Fitting a nanobody to a four helix bundle protein

The surface this nanobody covers, on a four helix bundle protein from Bacteroidota, is mostly helical, with a little adjoining loop. It mixes asparagine and glutamine side chains with charged groups and hydrophobic patches.

Target sequence: MHNYKELKIWKKSMDLVENIFQLIANFPDSEKYGLIYQIKRSAISVPSNIAEGAGRNSNKDFSRFLSISKGSLNELNTQLIISYRLNFIDSKVLDQLDDTINEIHKMIYKFNQSLDFK

Starting nanobody sequence: QLQLQESGPGLVKPSETLSLTCTVSGGSVSEGGAYWGWIRQPPGKGLEWIGHILGKSLTDYNPSLENRVTISVDTSKNQFSLKLSSVTAADTAVYYCARSRRRNGRTLRMDVRGQGTLVTVSS

Here is the predicted structure of the unmutated complex.
Amino acid sequence: MHNYKELKIWKKSMDLVENIFQLIANFPDSEKYGLIYQIKRSAISVPSNIAEGAGRNSNKDFSRFLSISKGSLNELNTQLIISYRLNFIDSKVLDQLDDTINEIHKMIYKFNQSLDFK
Amino acid sequence: QLQLQESGPGLVKPSETLSLTCTVSGGSVSEGGAYWGWIRQPPGKGLEWIGHILGKSLTDYNPSLENRVTISVDTSKNQFSLKLSSVTAADTAVYYCARSRRRNGRTLRMDVRGQGTLVTVSS
Repeated sequence: MHNYKELKIWKKSMDLVENIFQLIANFPDSEKYGLIYQIKRSAISVPSNIAEGAGRNSNKDFSRFLSISKGSLNELNTQLIISYRLNFIDSKVLDQLDDTINEIHKMIYKFNQSLDFK
Repeated sequence: QLQLQESGPGLVKPSETLSLTCTVSGGSVSEGGAYWGWIRQPPGKGLEWIGHILGKSLTDYNPSLENRVTISVDTSKNQFSLKLSSVTAADTAVYYCARSRRRNGRTLRMDVRGQGTLVTVSS
């Protein structure tokens, strides 16, 4: 069992969620139940599944939840690219968020490699 | 009412780091959708945008300064800051902190500015 609040992957994912929520606060209200809603769910899912996996009794289960978090990162990245193409965010913001998402992917990969699947 | 107040040394030696802090009152530096930024006006010249930060780490800096600039937020003190390294006499200016917001995800508009602080770079 892992204390999820101490995991670097969880902490960095929480920071990502905070940045995402501040970013979308300026998105048009017409997207409240569309793109904004989808972005919120994808972003929250990343640290939520890390925390869920950490509460499991096996490293194999933990790894499965980490895979769900990776999927949520890809979904979020796609939604940010859509946001850029709709001119809701600029390329500088997209590039920085891409870098953060890629860092979390790499950190999850390294963490997953350290898990012992006994 | 939201107010911004610059603070920091008024005199900085060449090659050193200029360090300024902006204290936010009547509001929160954690306010969603707010860009916390710095602008400056050298003597006899127009305003020059330095950069801004959204959230904890989404920064955008003037390309002419980007290798020397760091803007950061301290939520515990309700402040944000500017560090400009390797200063020269060309960095002498009145420095202002500012809040900007995007209207419907589009135009970034400055809606609050501090009163400004003169920083002189001189040996």

Residues are numbered sequentially along each chain, not by an antibody scheme. Every structure here, like every effect on binding, comes from computation rather than experiment. Each round alters the working design, the best so far, and is judged against it.

1. We change binder glycine 55 to asparagine and lysine 56 to asparagine, both in CDR2. Gly55 grazes target Asn19 and Gln22, while Lys56 forms salt bridges with target Asp15 and Glu18 and a backbone hydrogen bond to Asn19. What happens to binding? It likely falls sharply, so we keep the starting design. No reliable pose emerges. Lost charge pairing or crowding at position 55 could be responsible.

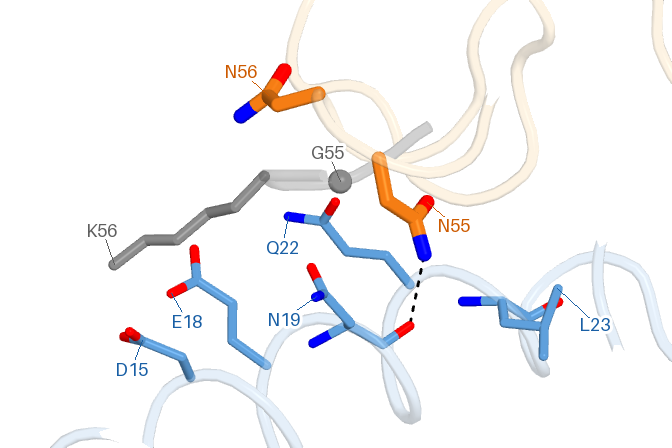
Glycine 55 to asparagine and lysine 56 to asparagine, with old side chains gray, new ones orange, and target Asp15, Glu18, Asn19 and Gln22 blue. Each close-up shows one of several predicted models, with close polar atoms joined by dashes; the discussion ignores those that don't recur across predictions.

2. In CDR1, binder Gly32 only brushes target Gln22 and Ala25. Is binding weaker or stronger with glycine 32 to leucine? Stronger, by prediction, and Leu32 joins the working design. It rests against target Phe21 and Gln22, probably burying nonpolar surface that glycine cannot reach.

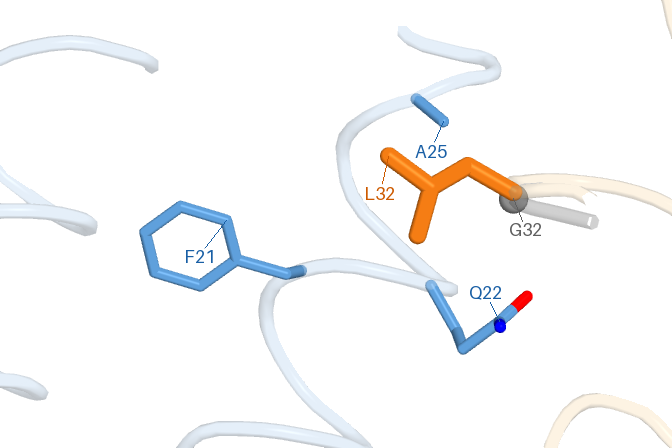
Glycine 32 to leucine, beside target Phe21, Gln22 and Ala25.

3. Binder Tyr35 lightly touches target Asn26, as binder Gly55 does target Gln22. Would tyrosine 35 to phenylalanine, with glycine 55 to glutamine, impair recognition? Yes, severely in the prediction, and neither is kept. The binder cannot be placed with confidence. Position 55 has again acquired a side chain, which suggests crowding, though the missing tyrosine hydroxyl may also matter.

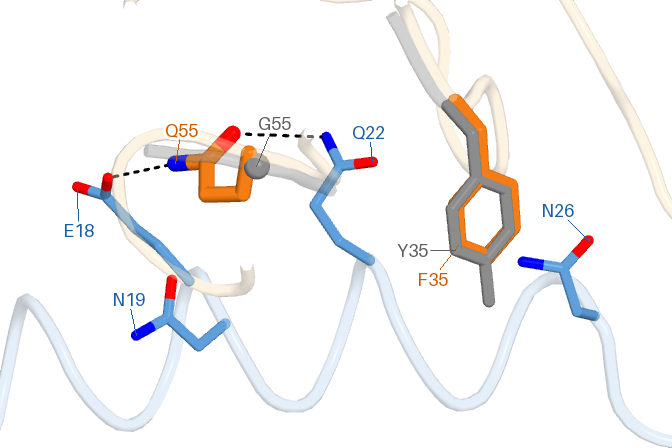
Tyrosine 35 to phenylalanine and glycine 55 to glutamine, near target Asn19, Gln22 and Asn26.

4. Next come lysine 56 to threonine and serine 57 to tyrosine. In the working design, Lys56 pairs with target Glu18, and Ser57 hydrogen-bonds to target Asn19. Where does binding go? It likely rises a great deal, and both substitutions are carried forward. Thr56 hydrogen-bonds to target Asp15 and Asn19, also holding Asn19 through its backbone. Tyr57 lies across target Asp15, Asn19, Leu97 and Thr100, with a hydrogen bond to Thr100. Nearby, binder Thr59 gains a hydrogen bond to target Gln96, while binder Leu58 leaves Asn19. A short polar residue beside a larger one that spans both helical stretches seems to suit this patch.

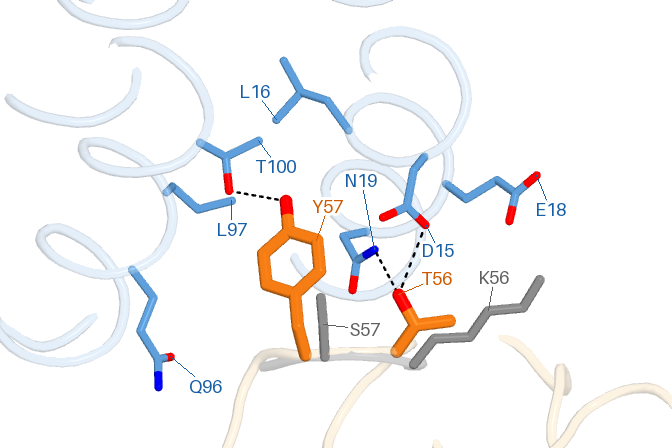
Lysine 56 to threonine and serine 57 to tyrosine, among target Asp15, Glu18, Asn19, Leu97 and Thr100.

5. The binder's CDR1 backbone hydrogen-bonds to target Gln22 at Ser30, and to target Gln22 and Asn26 at Gly33. Weaker or stronger, with serine 30 to leucine and glycine 33 to glutamine? Much weaker, as computed, so both are dropped. Leu30 preserves its backbone bond, but Gln33 trades the glycine's bonds for packing against target Ala25 and a hydrogen bond to that residue's backbone. Binder Tyr35 gains a bond to Asn26, yet binder Leu32 comes away from target Phe21. A side chain at 33 may displace the loop, although Leu30 could share the blame.

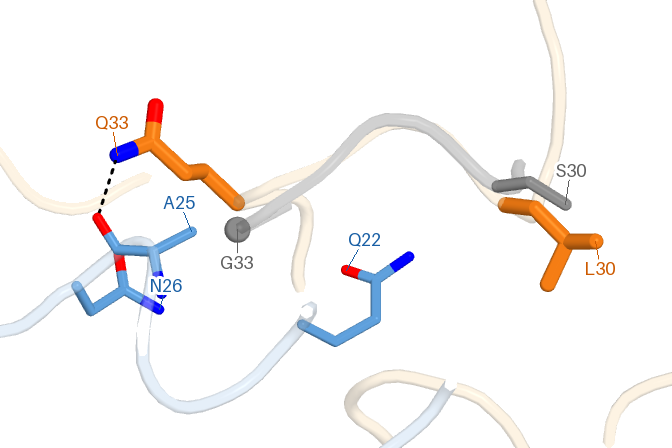
Serine 30 to leucine and glycine 33 to glutamine, by target Gln22, Ala25 and Asn26.

6. Binder Tyr35 just reaches target Asn26, and binder Gly55 skims target Asn19 and Gln22. Is it true that tyrosine 35 to histidine, with glycine 55 to serine, would impair recognition? True, predicted recognition suffers greatly, and the working design stands. Yet Ser55 hydrogen-bonds to Asn19 and presses against Asn19 and Gln22, while binder Arg102 gains a backbone bond to Asn26. These contacts do not explain the loss. Perhaps the loop needs a backbone shape that glycine adopts easily, or Tyr35 has a supporting role.

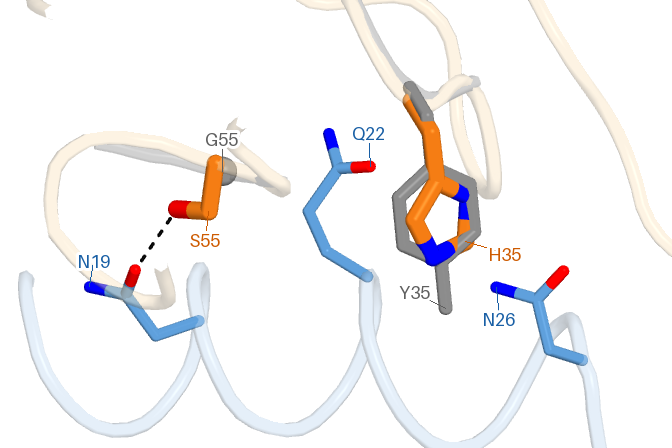
Tyrosine 35 to histidine and glycine 55 to serine, with target Asn19, Gln22 and Asn26.

7. Consider aspartate 60 to tyrosine and glycine 105 to threonine. Binder Asp60 packs and forms a salt bridge with target Lys92, but sits near the like-charged target Asp90. Gly105, in CDR3, bonds backbone to backbone with target Asn26. What becomes of binding? It likely goes down, and we keep neither. Tyr60 still leans on Lys92 without the salt bridge, and Thr105 makes no lasting contact. Binder Leu58 and Arg102 also lose their packing on target Gln96 and Asn26, respectively. These losses probably outweigh any relief from charge repulsion.

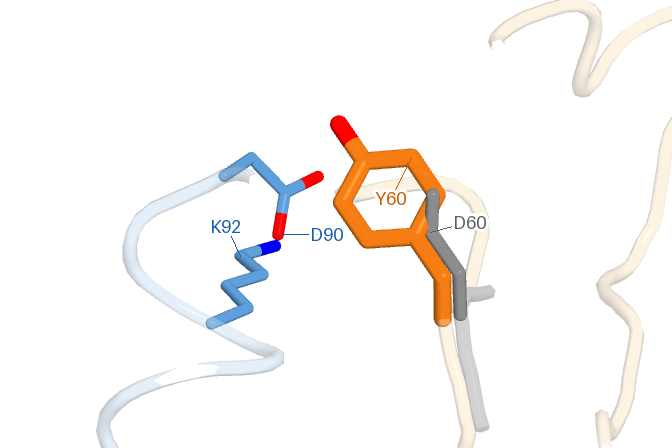
Aspartate 60 to tyrosine, near target Asp90 and Lys92.

8. Binder Gly33 offers its backbone to target Gln22 and Asn26, while binder Tyr57 covers target Asp15, Asn19, Leu97 and Thr100. Do glycine 33 to tyrosine and tyrosine 57 to asparagine make binding weaker or stronger? Far weaker, the model predicts, and both are discarded. Without a dependable pose, we can only infer that a ring crowds position 33, that asparagine offers too little packing at 57, or both.

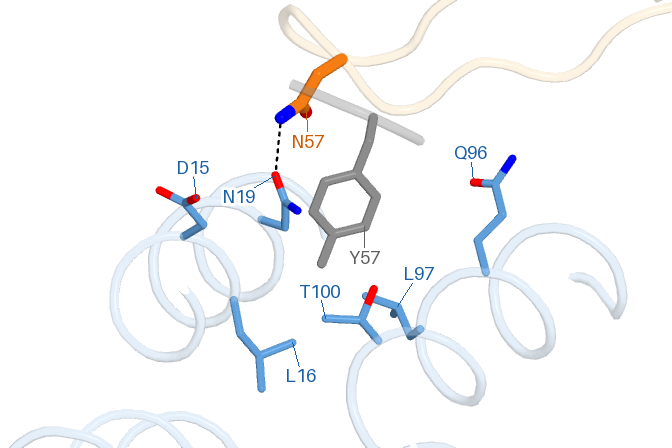
Tyrosine 57 to asparagine, facing target Asp15, Asn19, Leu97 and Thr100.

9. Binder Ala34 in CDR1 hardly meets target Gln22, and Arg102 in CDR3 rests on target Asn26. Would alanine 34 to tyrosine, with arginine 102 to lysine, impair recognition? No, recognition is expected to improve, and both enter the working design. Tyr34 still only grazes Gln22, and Lys102 rests on Asn26 as arginine did. The contacts reveal neither the reason nor which substitution helps.

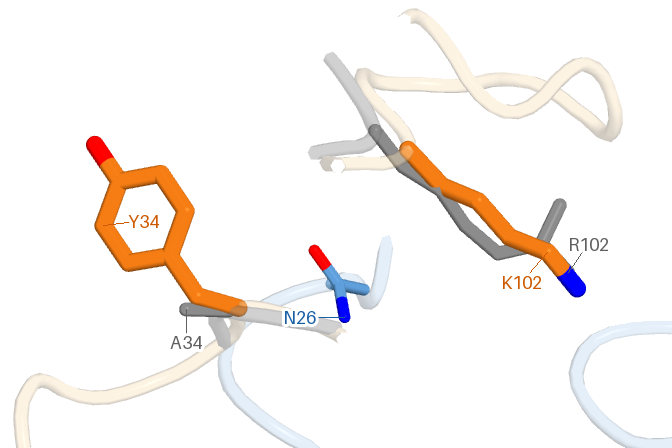
Alanine 34 to tyrosine and arginine 102 to lysine, with target Asn26.

10. Now take leucine 54 to tryptophan and threonine 56 to arginine. In CDR2, Leu54 sits against target Gln22 and Leu23, and Thr56 hydrogen-bonds to target Asp15 and Asn19. What happens to binding? It likely drops steeply, so the pair is rejected. No trustworthy pose results. Both replacements are much larger, and either might overfill a close-fitting part of the interface.

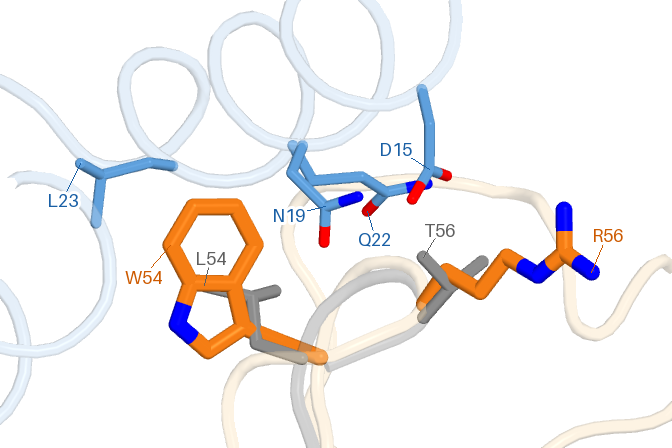
Leucine 54 to tryptophan and threonine 56 to arginine, laid onto the earlier design's pose beside target Asp15, Asn19, Gln22 and Leu23.

11. Binder Gly33 bonds through its backbone to target Gln22 and Asn26, and binder Leu54 covers target Gln22 and Leu23. Weaker or stronger, with glycine 33 to leucine and leucine 54 to glutamate? Predicted binding is much weaker, and the working design is unchanged. The model finds no convincing placement. Bulk at 33 may obstruct the backbone's approach, and a charge against hydrophobic Leu23 would plausibly be costly.

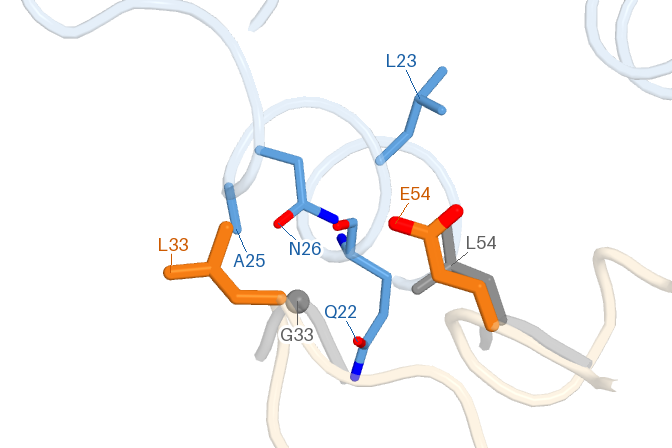
Glycine 33 to leucine and leucine 54 to glutamate, overlaid on the earlier design's pose near target Gln22, Leu23, Ala25 and Asn26.

12. Binder Thr56 hydrogen-bonds to target Asp15 and Asn19. Is it true that threonine 56 to tyrosine, alone, would impair recognition? True, and the computed loss is large, so threonine stays. Tyr56 lies against target Asp15 and Glu18, hydrogen-bonds to Glu18 and retains the backbone bond to Asn19, which binder Leu54 and Leu58 now also contact. Threonine's side-chain bonds are gone, however, and the new contacts apparently cannot replace its compact polar fit.

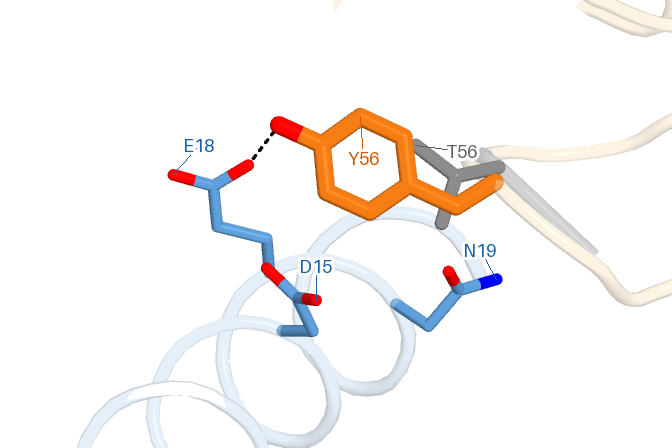
Threonine 56 to tyrosine, beside target Asp15, Glu18 and Asn19.

13. Threonine 56 to lysine and tyrosine 57 to serine restore the starting residues. Binder Thr56 bonds to target Asp15 and Asn19, and binder Tyr57 stretches from those residues to target Leu97 and Thr100. Which way does binding move? It likely goes down, so Thr56 and Tyr57 remain. Lys56 regains its salt bridges with target Asp15 and Glu18, and Ser57 bonds to Asn19. But the tyrosine's packing disappears, as does a hydrogen bond from binder Thr59 to target Gln96. As in round 4, close fit seems worth more here than charge pairing.

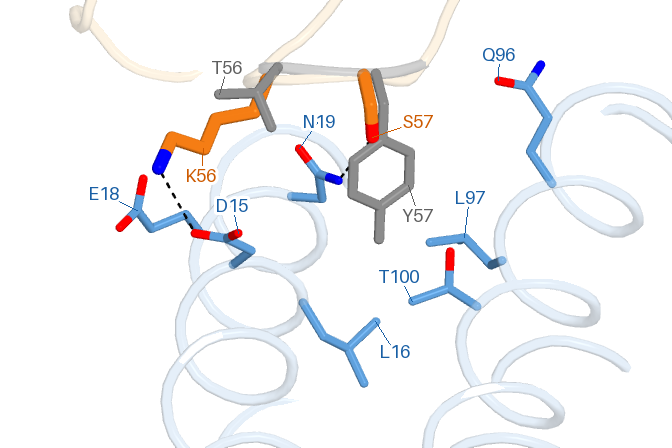
Threonine 56 to lysine and tyrosine 57 to serine, among target Asp15, Glu18, Asn19, Leu97 and Thr100.

14. Binder Tyr57 covers target Asp15, Asn19, Leu97 and Thr100, hydrogen-bonding to Thr100 and, through its backbone, to Asn19. Is binding weaker or stronger with tyrosine 57 to isoleucine? Neither, as the prediction is about the same, and we retain tyrosine. Ile57 keeps the backbone bond and the packing against Asn19 and Thr100. Binder Leu58 gains contact with target Leu23, and binder Asp60 is no longer close to target Asp90. The ring and hydroxyl thus appear dispensable when another hydrophobic side chain fills the space, though these nearby shifts may compensate.

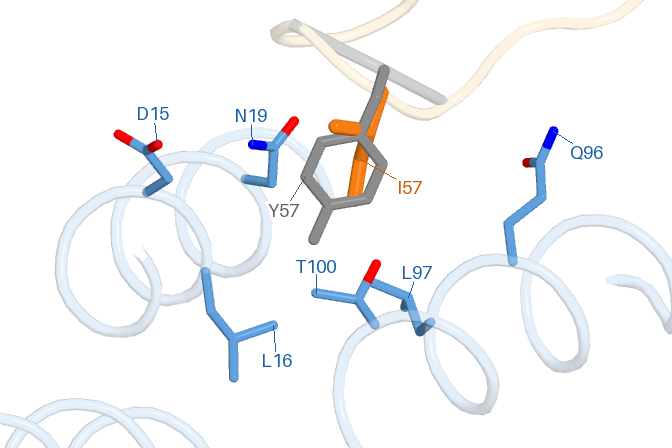
Tyrosine 57 to isoleucine, facing target Asp15, Asn19, Leu97 and Thr100.

15. Binder Leu32 nestles against target Phe21 and Gln22. Would leucine 32 to histidine impair recognition? Yes, modelled recognition declines, and leucine stays. His32 touches the same residues, so the difference probably lies in chemistry: a polar, rigid ring may suit Phe21 less well than leucine's hydrocarbon does.

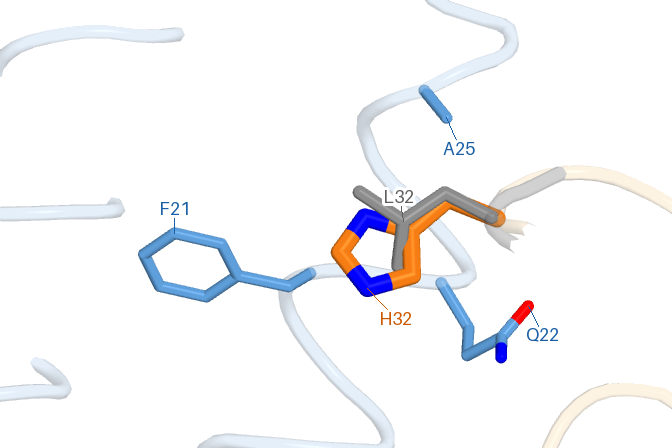
Leucine 32 to histidine, beside target Phe21, Gln22 and Ala25.

The best design overall is the one formed in round 9, predicted to bind far better than the start and with a confidently modelled interface. It carries glycine 32 to leucine, alanine 34 to tyrosine, lysine 56 to threonine, serine 57 to tyrosine and arginine 102 to lysine.

Final sequence: QLQLQESGPGLVKPSETLSLTCTVSGGSVSELGYYWGWIRQPPGKGLEWIGHILGTYLTDYNPSLENRVTISVDTSKNQFSLKLSSVTAADTAVYYCARSRKRNGRTLRMDVRGQGTLVTVSS

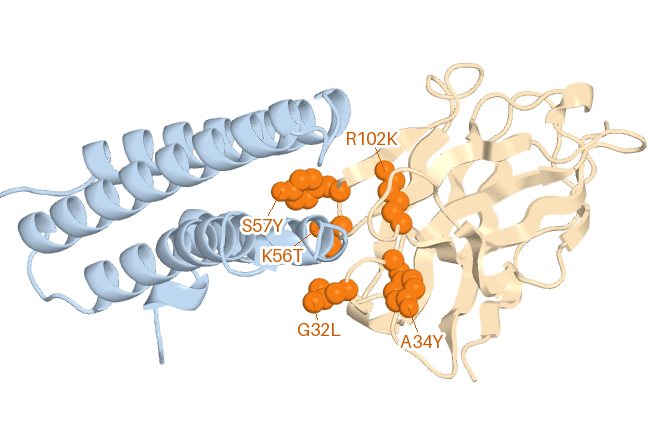
The whole final complex, with the target pale blue, the binder pale orange and the side chains that differ from the start as orange spheres.

What, then, does this target want? The predictions favor an interface carried by CDR1 and CDR2. On the binder, that means a hydrophobic leucine at 32 against target Phe21, a compact hydrogen-bonding threonine at 56 for target Asp15 and Asn19, and tyrosine or isoleucine at 57 to span target Asn19 and Thr100. They also favor binder Tyr34 and Lys102, tested only as a pair. Around these, the favored design retains Leu54 against target Leu23, Leu58 against target Leu97, Thr59 bonded to target Gln96 and Asp60 paired with target Lys92.

The predictions argue against a bulky residue at binder position 56 or histidine at 32. Every variant replacing binder Gly33, Leu54 or Gly55 also fares far worse, so these are best left alone, although each was changed only alongside another residue. On this surface, extra contacts alone do not ensure better predicted binding.